Biochemist: A tyrosine on a helix, with several nanobody side chains against it, marks this site on a DUF5783 family protein from Halobacteria.

The target is: MATFDPEKFEDKYVHYFPELQRAYKNAFNRINEQYDSTLVHAIDQQVLNESEPFYEEGEFRIELPDDPYDRITGVVVEEEQFETVLEAHIEAIEAELERVFNI

The starting nanobody is: EVQLVESGGGLVQAGGSLRLSCVASGIFPNLPFMAWYRQPPGNERDWVATIMLKHSKYADSVKGRFTVSRDNAKNTLYLQMNSLEPEDTATYYCWDYFGDIWGQGTLVTVSS

Folding the sequences together gives this model.
């Protein structure tokens, strides 16, 4: 398991590329089993592909692109359901980042 | 099931340029985490470039000459190859990290 260094996370794509890939993949797989797969894929491909993970004040945070709901095309979903699934997906990414870094 | 199809390979003179395309198709394509690899004749498959979220990373041998990008509306990953050298001769493959799926490859031959 990798030893996590918050200063190295400032340059995360140099130091933690495989860990980021694994965290995002595991989170996707988990959310895809729990929610509508078409919606989960749309969120992944149209919203989260523009996201950025940060580590701030001892916690991971996922920064989203502007107007996430407005980015969704090809799926009919009410805004409240979209927000529920997106939040669950973000929380899953944060949880997987903690797991991957053993923290 | 996701399928990847590369295209754009061909014969080009040294110093030239090519753009490769990798079209992802299927029920659930996952474009946020994709890569290009290449296999020179008689050699093992080498990593070339990766795109992850909004960021890209390159092998030292191609930095400054190759650019990876994607068009999510078309489910297509691109590799722009400039200043090509004979050593870039290889079959180029795209790879989907989430599905662990490879394309069939597209041959690039760079002549002197």
């Amino acid at each position: 398991m990798a030893t996590f260094d918050p200063e190295k996370f400032e340059d995360k794509y140099v130091h933690y590329f495989p860990e980021l890939q694994r965290a995002y993949k595991n989170a996707f797989n988990r959310i895809n089993e729990q929610y509508d797969s078409t919606l989960v894929h749309a969120i992944d491909q149209q919203v989260l592909n523009e996201s950025e993970p940060f580590y701030e004040e001892g916690e991971f945070r996922i920064e989203l692109p502007d107007d996430p709901y407005d980015r969704i095309t090809g799926v009919v979903v009410e805004e409240e359901q979209f927000e529920t699934v997106l939040e669950a997906h973000i929380e899953a990414i944060e949880a997987e980042l903690e797991r991957v870094f053993n923290i | 099931e996701v399928q990847l199809v590369e295209s754009g390979g061909g014969l080009v003179q040294a110093g030239g340029s090519l753009r490769l395309s990798c079209v992802a198709s299927g029920i659930f394509p996952n474009l946020p985490f994709m890569a290009w690899y290449r296999q020179p004749p008689g050699n093992e498959r080498d990593w070339v470039a990766t795109i992850m979220l909004k960021h890209s990373k390159y092998a030292d041998s191609v930095k400054g000459r190759f650019t990876v990008s994607r068009d999510n509306a078309k489910n297509t990953l691109y590799l722009q190859m400039n200043s090509l050298e004979p050593e870039d001769t290889a079959t180029y493959y795209c790879w989907d990290y989430f599905g662990d799926i490879w394309g069939q490859g597209t041959l690039v031959t760079v002549s002197s």

How do they meet?

Structural biologist: That tyrosine is target Tyr24, numbering each chain sequentially rather than by an antibody scheme. Binder CDR2 lies against target Tyr13, Phe17 and Leu20, CDR3 against Gln21 through Phe28, and CDR1 reaches His41, Asp44 and Asn49. All structures and binding effects here are computed, not measured.

Biochemist: Each design edits the running best. Does Phe33 to Ser, in CDR1, improve binding?

Structural biologist: Yes, predicted binding improves. The ring packed against target Gln21 and Tyr24; serine instead hydrogen-bonds to Gln21, while binder Met52 shifts from target Tyr13 to Tyr24. A small polar group seems to suit this spot. This becomes the running best.

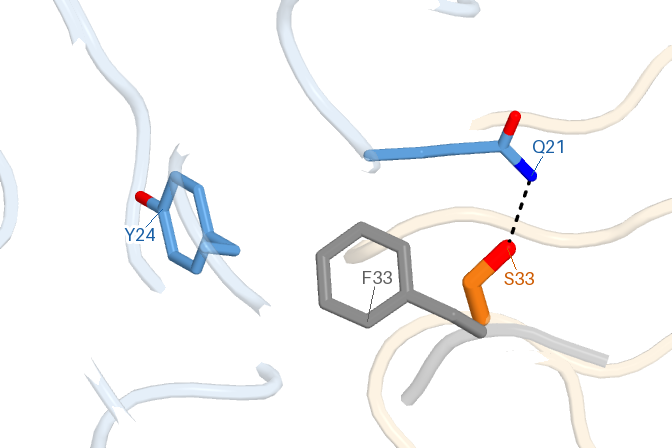
Phe33 to Ser near target Gln21 and Tyr24, with the old side chain gray, the new orange and target residues blue. Each close-up shows one of several predicted models, with close polar atoms joined by dashes; the discussion ignores those that don't recur across predictions.

Biochemist: Do Leu31 to Ile in CDR1 and His55 to Tyr in CDR2 impair binding?

Structural biologist: Yes, in the model, so neither is kept. Residue 31 only grazes the target either way. Tyr55 retains target Tyr13 and adds Phe17, which binder Lys57 releases. These contacts don't readily explain the decline.

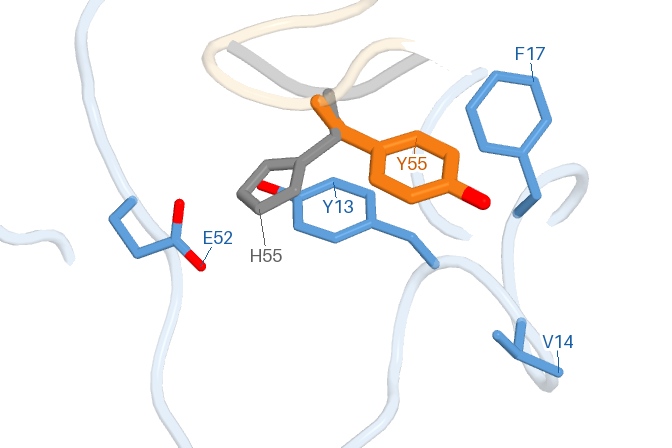
His55 to Tyr beside target Tyr13, Phe17 and Glu52.

Biochemist: Is binding lower or higher after Pro32 to Ile in CDR1 and Met52 to Phe in CDR2?

Structural biologist: Higher, by prediction. Residue 32 leaves target Asp44 for Tyr24 and Asn49, and binder Asn30 gains a hydrogen bond to Asp44. Phe52 keeps methionine's contacts with target Phe17, Leu20, Gln21 and Tyr24 and adds Tyr13, plausibly filling this aromatic patch better. Either edit could be responsible; both carry forward.

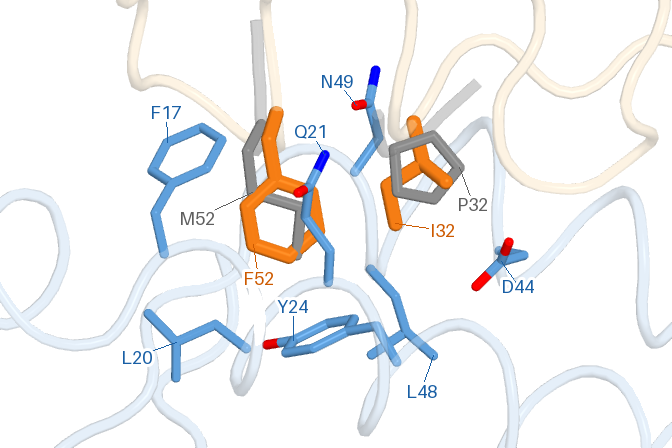
Met52 to Phe and Pro32 to Ile among target Phe17, Leu20, Tyr24 and Asn49.

Biochemist: Do Asn30 to Thr, Leu31 to Met and His55 to Tyr improve complementarity?

Structural biologist: Yes, computed binding improves, and all three join the running best. In CDR1, Thr30 trades the bond to target Asp44 for packing on target Phe28, while Met31 stays peripheral. Tyr55 meets target Tyr13 and Phe17, as histidine now did. Binder Ile32 gains target Leu48, and binder Tyr97 a backbone hydrogen bond with Lys25. Tyr55 has appeared in both a loss and a gain, so its own contribution is unclear.

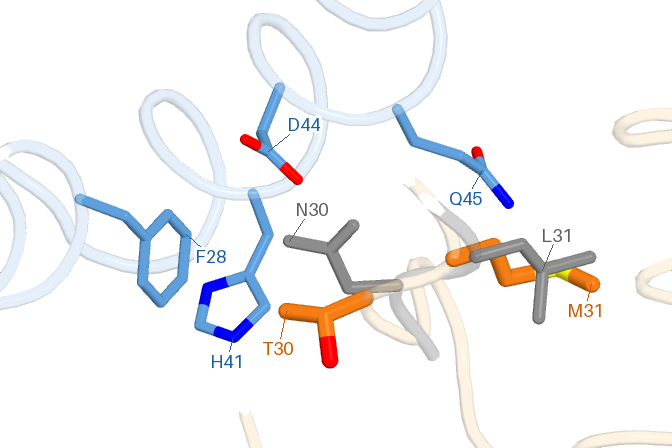
Asn30 to Thr and Leu31 to Met near target Phe28, Asp44 and Gln45.

Biochemist: Tell me if Pro29 to Gly with Ser33 to Gly compromises binding.

Structural biologist: Yes, severely in the prediction; both are dropped. Residue 29 only brushes the target before and after, but Gly33 loses the hydrogen bond to target Gln21. Two glycines may also leave CDR1 too flexible.

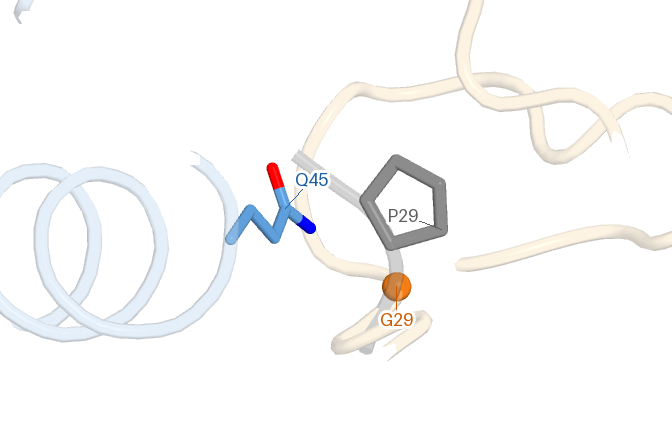
Pro29 to Gly beside target Gln45.

Biochemist: What are Pro29 to Val, Ser33 to Arg and Lys57 to Leu likely to do?

Structural biologist: Likely diminish binding greatly, so the running best stands. Val29 and, in CDR2, Leu57 turn glancing contacts into packing on target Gln45 and Phe17 respectively, and Arg33 still bonds to Gln21. But binder Tyr97 loses its backbone bond. Arginine's bulk or the missing proline may disturb the fit.

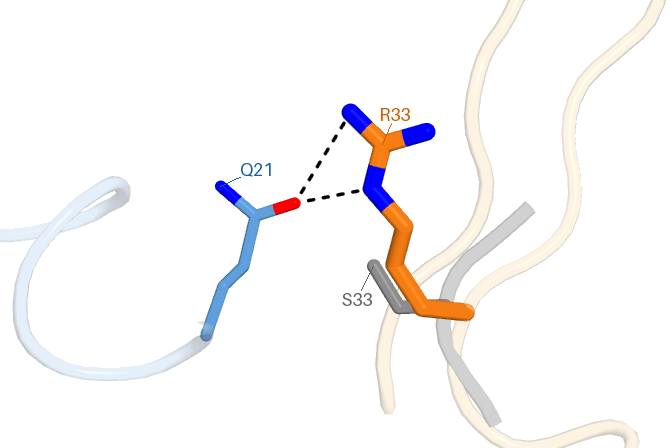
Ser33 to Arg beside target Gln21.

Biochemist: Does Tyr97 to Ser, in CDR3, improve binding?

Structural biologist: No, predicted binding is far worse, and tyrosine stays. It packed on target Gln21 and Lys25, which serine scarcely reaches, and the backbone bond disappears. Binder Ile32 also loses target Leu48, and binder Phe98 loses target Phe28, suggesting the ring steadies the wider interface.

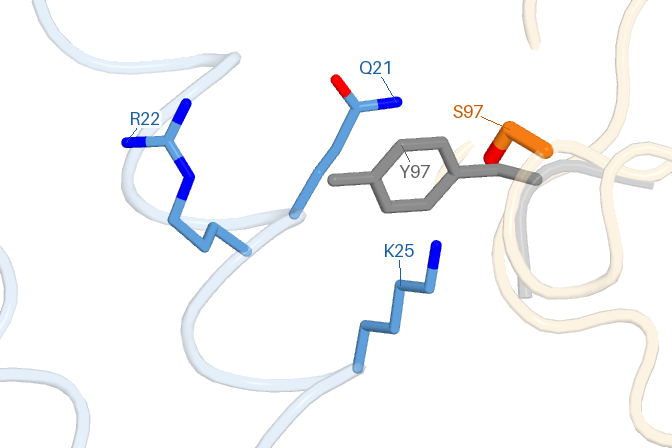
Tyr97 to Ser near target Gln21, Arg22 and Lys25.

Biochemist: Do Phe28 to Trp and Ser33 to Tyr, both in CDR1, impair binding?

Structural biologist: Yes, heavily in the model; neither is retained. Binder Phe28 nestled among target Thr38, His41, Ala42, Gly74 and Val75. Tryptophan loses Ala42, though it adds a backbone bond with His41. Tyr33 still bonds to target Gln21 and reaches Phe17, but binder Tyr97 loses its Gln21 packing and backbone bond, perhaps through crowding.

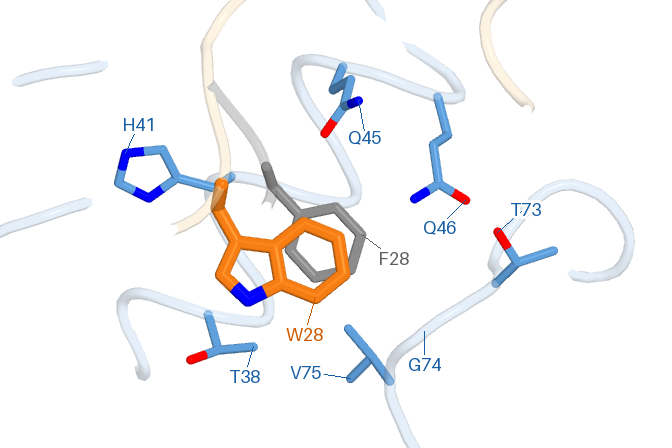
Phe28 to Trp among target Thr38, His41, Gly74 and Val75.

Biochemist: Is binding lower or higher after Thr30 to Ser, Ile32 to Asp and Phe98 to Leu?

Structural biologist: Lower, as computed, so all are discarded. Ser30 keeps target Phe28 and bonds to Asp44. But Asp32 gives up packing on target Tyr24, Leu48 and Asn49 and puts a negative charge near Asp44, probably causing repulsion. In CDR3, Leu98 loses target Tyr24 too.

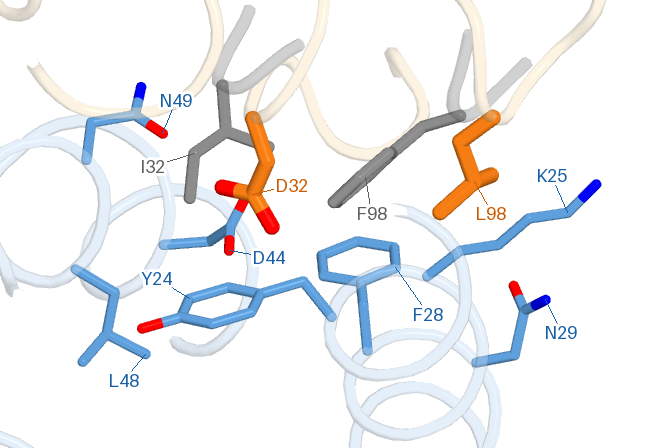
Phe98 to Leu and Ile32 to Asp near target Tyr24, Phe28 and Asp44.

Biochemist: Do Phe28 to Ile, Phe52 to Ile and Phe98 to Leu improve complementarity?

Structural biologist: No, predicted binding worsens sharply, leaving the running best unchanged. Ile28 loses the ring's packing, making just a backbone bond with target His41. Ile52 loses target Tyr24, and Leu98 retains only Lys25. These smaller side chains apparently cannot cover the same surface, though the blame can't be divided.

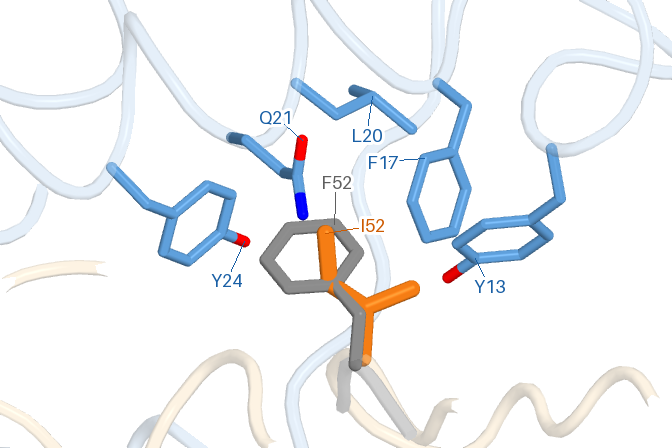
Phe52 to Ile facing target Tyr13, Phe17, Leu20 and Tyr24.

Biochemist: Tell me if Thr50 to Ser with Phe52 to Tyr, both in CDR2, compromises binding.

Structural biologist: Yes, the predicted loss is large, and both are set aside. Ser50 still touches target Phe17. Tyr52 keeps all of phenylalanine's partners and adds a hydrogen bond to the backbone of target Leu20. The contacts don't explain this; burying a hydroxyl may cost more than that bond repays.

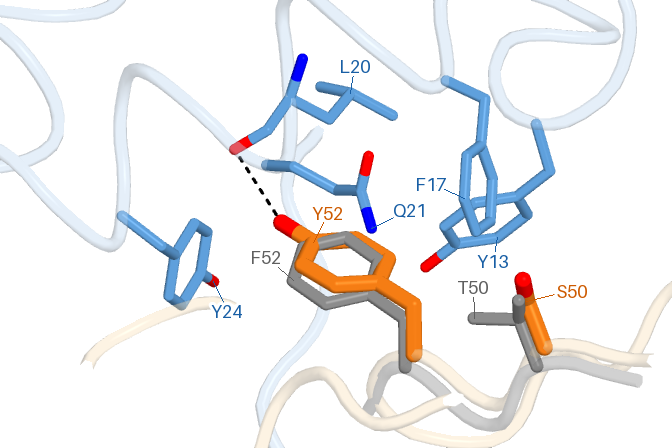
Phe52 to Tyr and Thr50 to Ser near target Phe17, Leu20 and Tyr24.

Biochemist: What's Thr50 to Asn likely to do to binding?

Structural biologist: Likely next to nothing, so threonine stays. Both side chains pack on target Phe17. That tolerance hints that Tyr52 caused the previous drop, though Ser50 isn't tested alone.

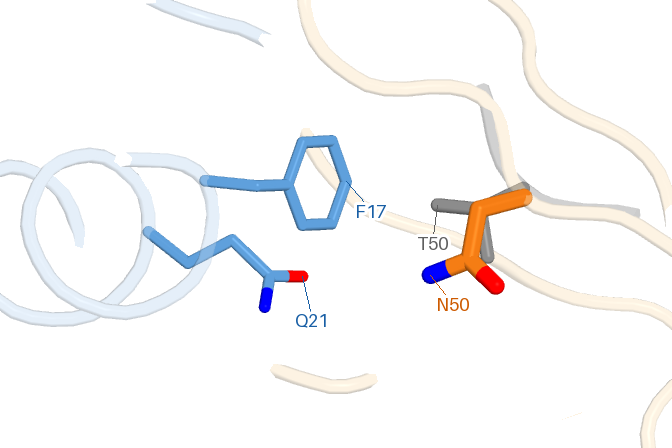
Thr50 to Asn beside target Phe17 and Gln21.

Biochemist: Do Phe28 to Ser, Phe52 to Ile and Leu53 to Phe improve binding?

Structural biologist: No, modelled binding is much worse, and none is kept. Ser28 swaps the ring's packing for a backbone bond with target His41, and Ile52 loses target Tyr13 and Tyr24. Phe53, in CDR2, adds Tyr13 to leucine's Tyr24 and Asn49 contacts, apparently without compensating.

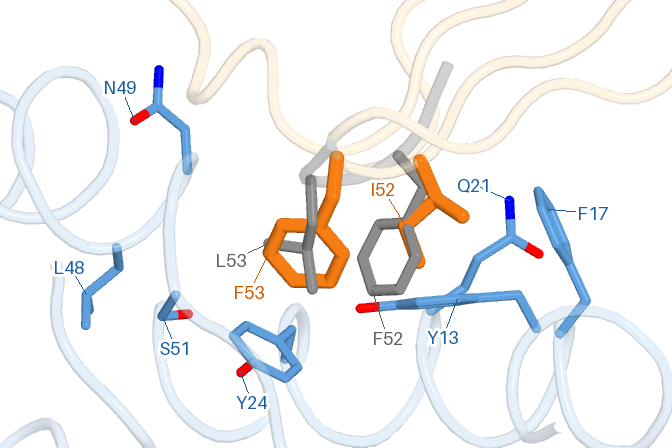
Phe52 to Ile and Leu53 to Phe near target Tyr13, Tyr24 and Asn49.

Biochemist: Do Ser33 to Thr and Leu53 to Tyr impair binding?

Structural biologist: Yes, greatly by prediction, so both revert. Thr33 touches target Gln21 without serine's hydrogen bond. Tyr53 gains target Leu48 and a bond to Asp44, but binder Ile32 loses Tyr24 and Leu48, as though the new ring displaces it.

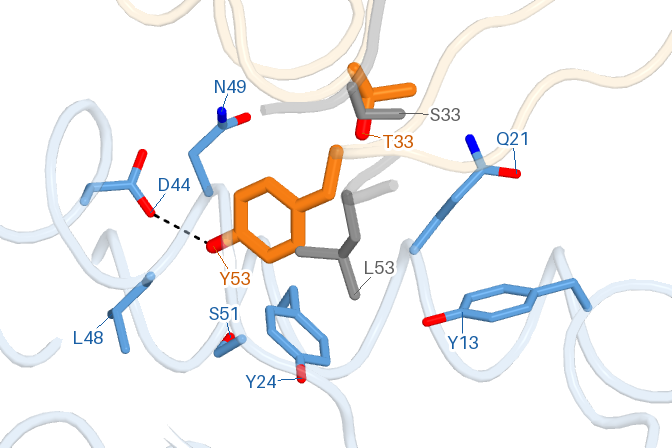
Leu53 to Tyr and Ser33 to Thr near target Gln21, Tyr24, Asp44 and Leu48.

Biochemist: Is binding lower or higher after Phe98 to Asp?

Structural biologist: Lower in the model, and phenylalanine stays. The ring spanned target Tyr24, Lys25 and Phe28; aspartate retains only Lys25, and binder Tyr97 loses its backbone bond. Opposite charge beside the lysine seems a poor substitute for aromatic packing.

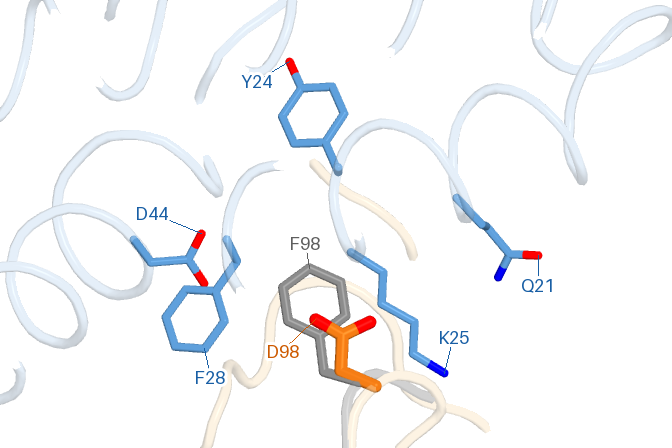
Phe98 to Asp near target Tyr24, Lys25 and Phe28.

Biochemist: Do Phe28 to Arg and Phe52 to Ile improve complementarity?

Structural biologist: No, computed binding falls steeply, and both are dropped. Arg28 holds target Thr38 and His41 but loses the nonpolar Ala42, Gly74 and Val75, while Ile52 again loses Tyr24. Ile52 always comes with an edit at binder position 28, so their costs can't be separated.

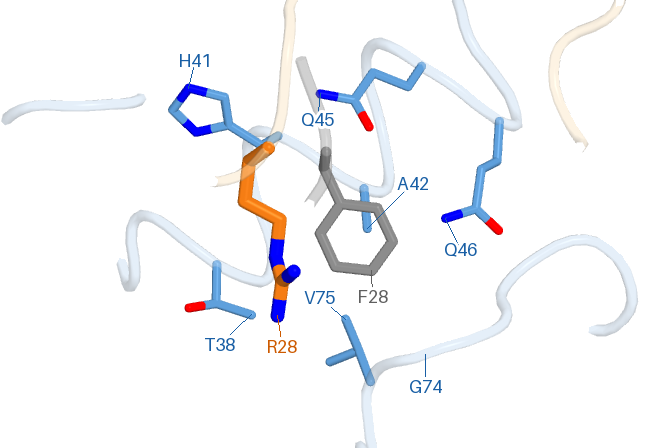
Phe28 to Arg among target Thr38, His41, Ala42 and Val75.

Biochemist: Which design is best overall?

Structural biologist: The fourth, carrying Thr30, Met31, Ile32, Ser33, Phe52 and Tyr55. It is predicted to bind far better than the start, with a confidently modelled interface.

Its sequence is: EVQLVESGGGLVQAGGSLRLSCVASGIFPTMISMAWYRQPPGNERDWVATIFLKYSKYADSVKGRFTVSRDNAKNTLYLQMNSLEPEDTATYYCWDYFGDIWGQGTLVTVSS

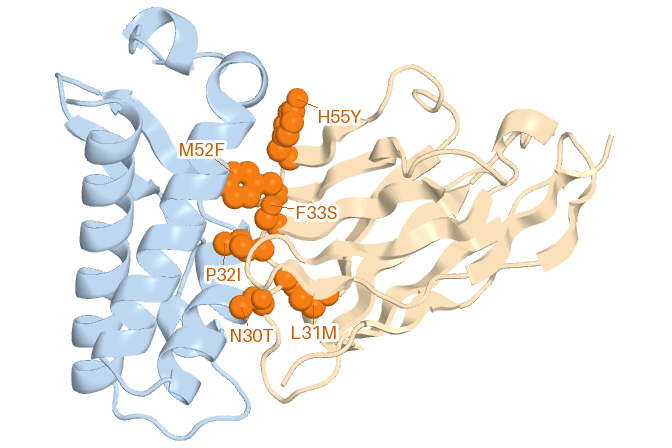
The final complex, target pale blue and binder pale orange, with side chains changed from the start as orange spheres.

Biochemist: What does this target want from a binder?

Structural biologist: The predictions favor nonpolar packing around target Tyr24, from binder Ile32, Phe52, Leu53 and Phe98, with Phe52 also covering target Tyr13, Phe17 and Leu20. They favor Tyr97 against target Gln21 and Lys25, a small serine at binder position 33 bonding to Gln21, and binder Phe28 between target His41 and Val75. Single edits support positions 33, 97 and 98 directly; the rest is inferred from combinations. Binder position 50 accepts threonine or asparagine.

They disfavor shrinking those aromatic side chains, placing negative charge near target Asp44, and crowding binder positions 33 or 53. Extra hydrogen bonds seem to offer little when they come at the expense of close packing.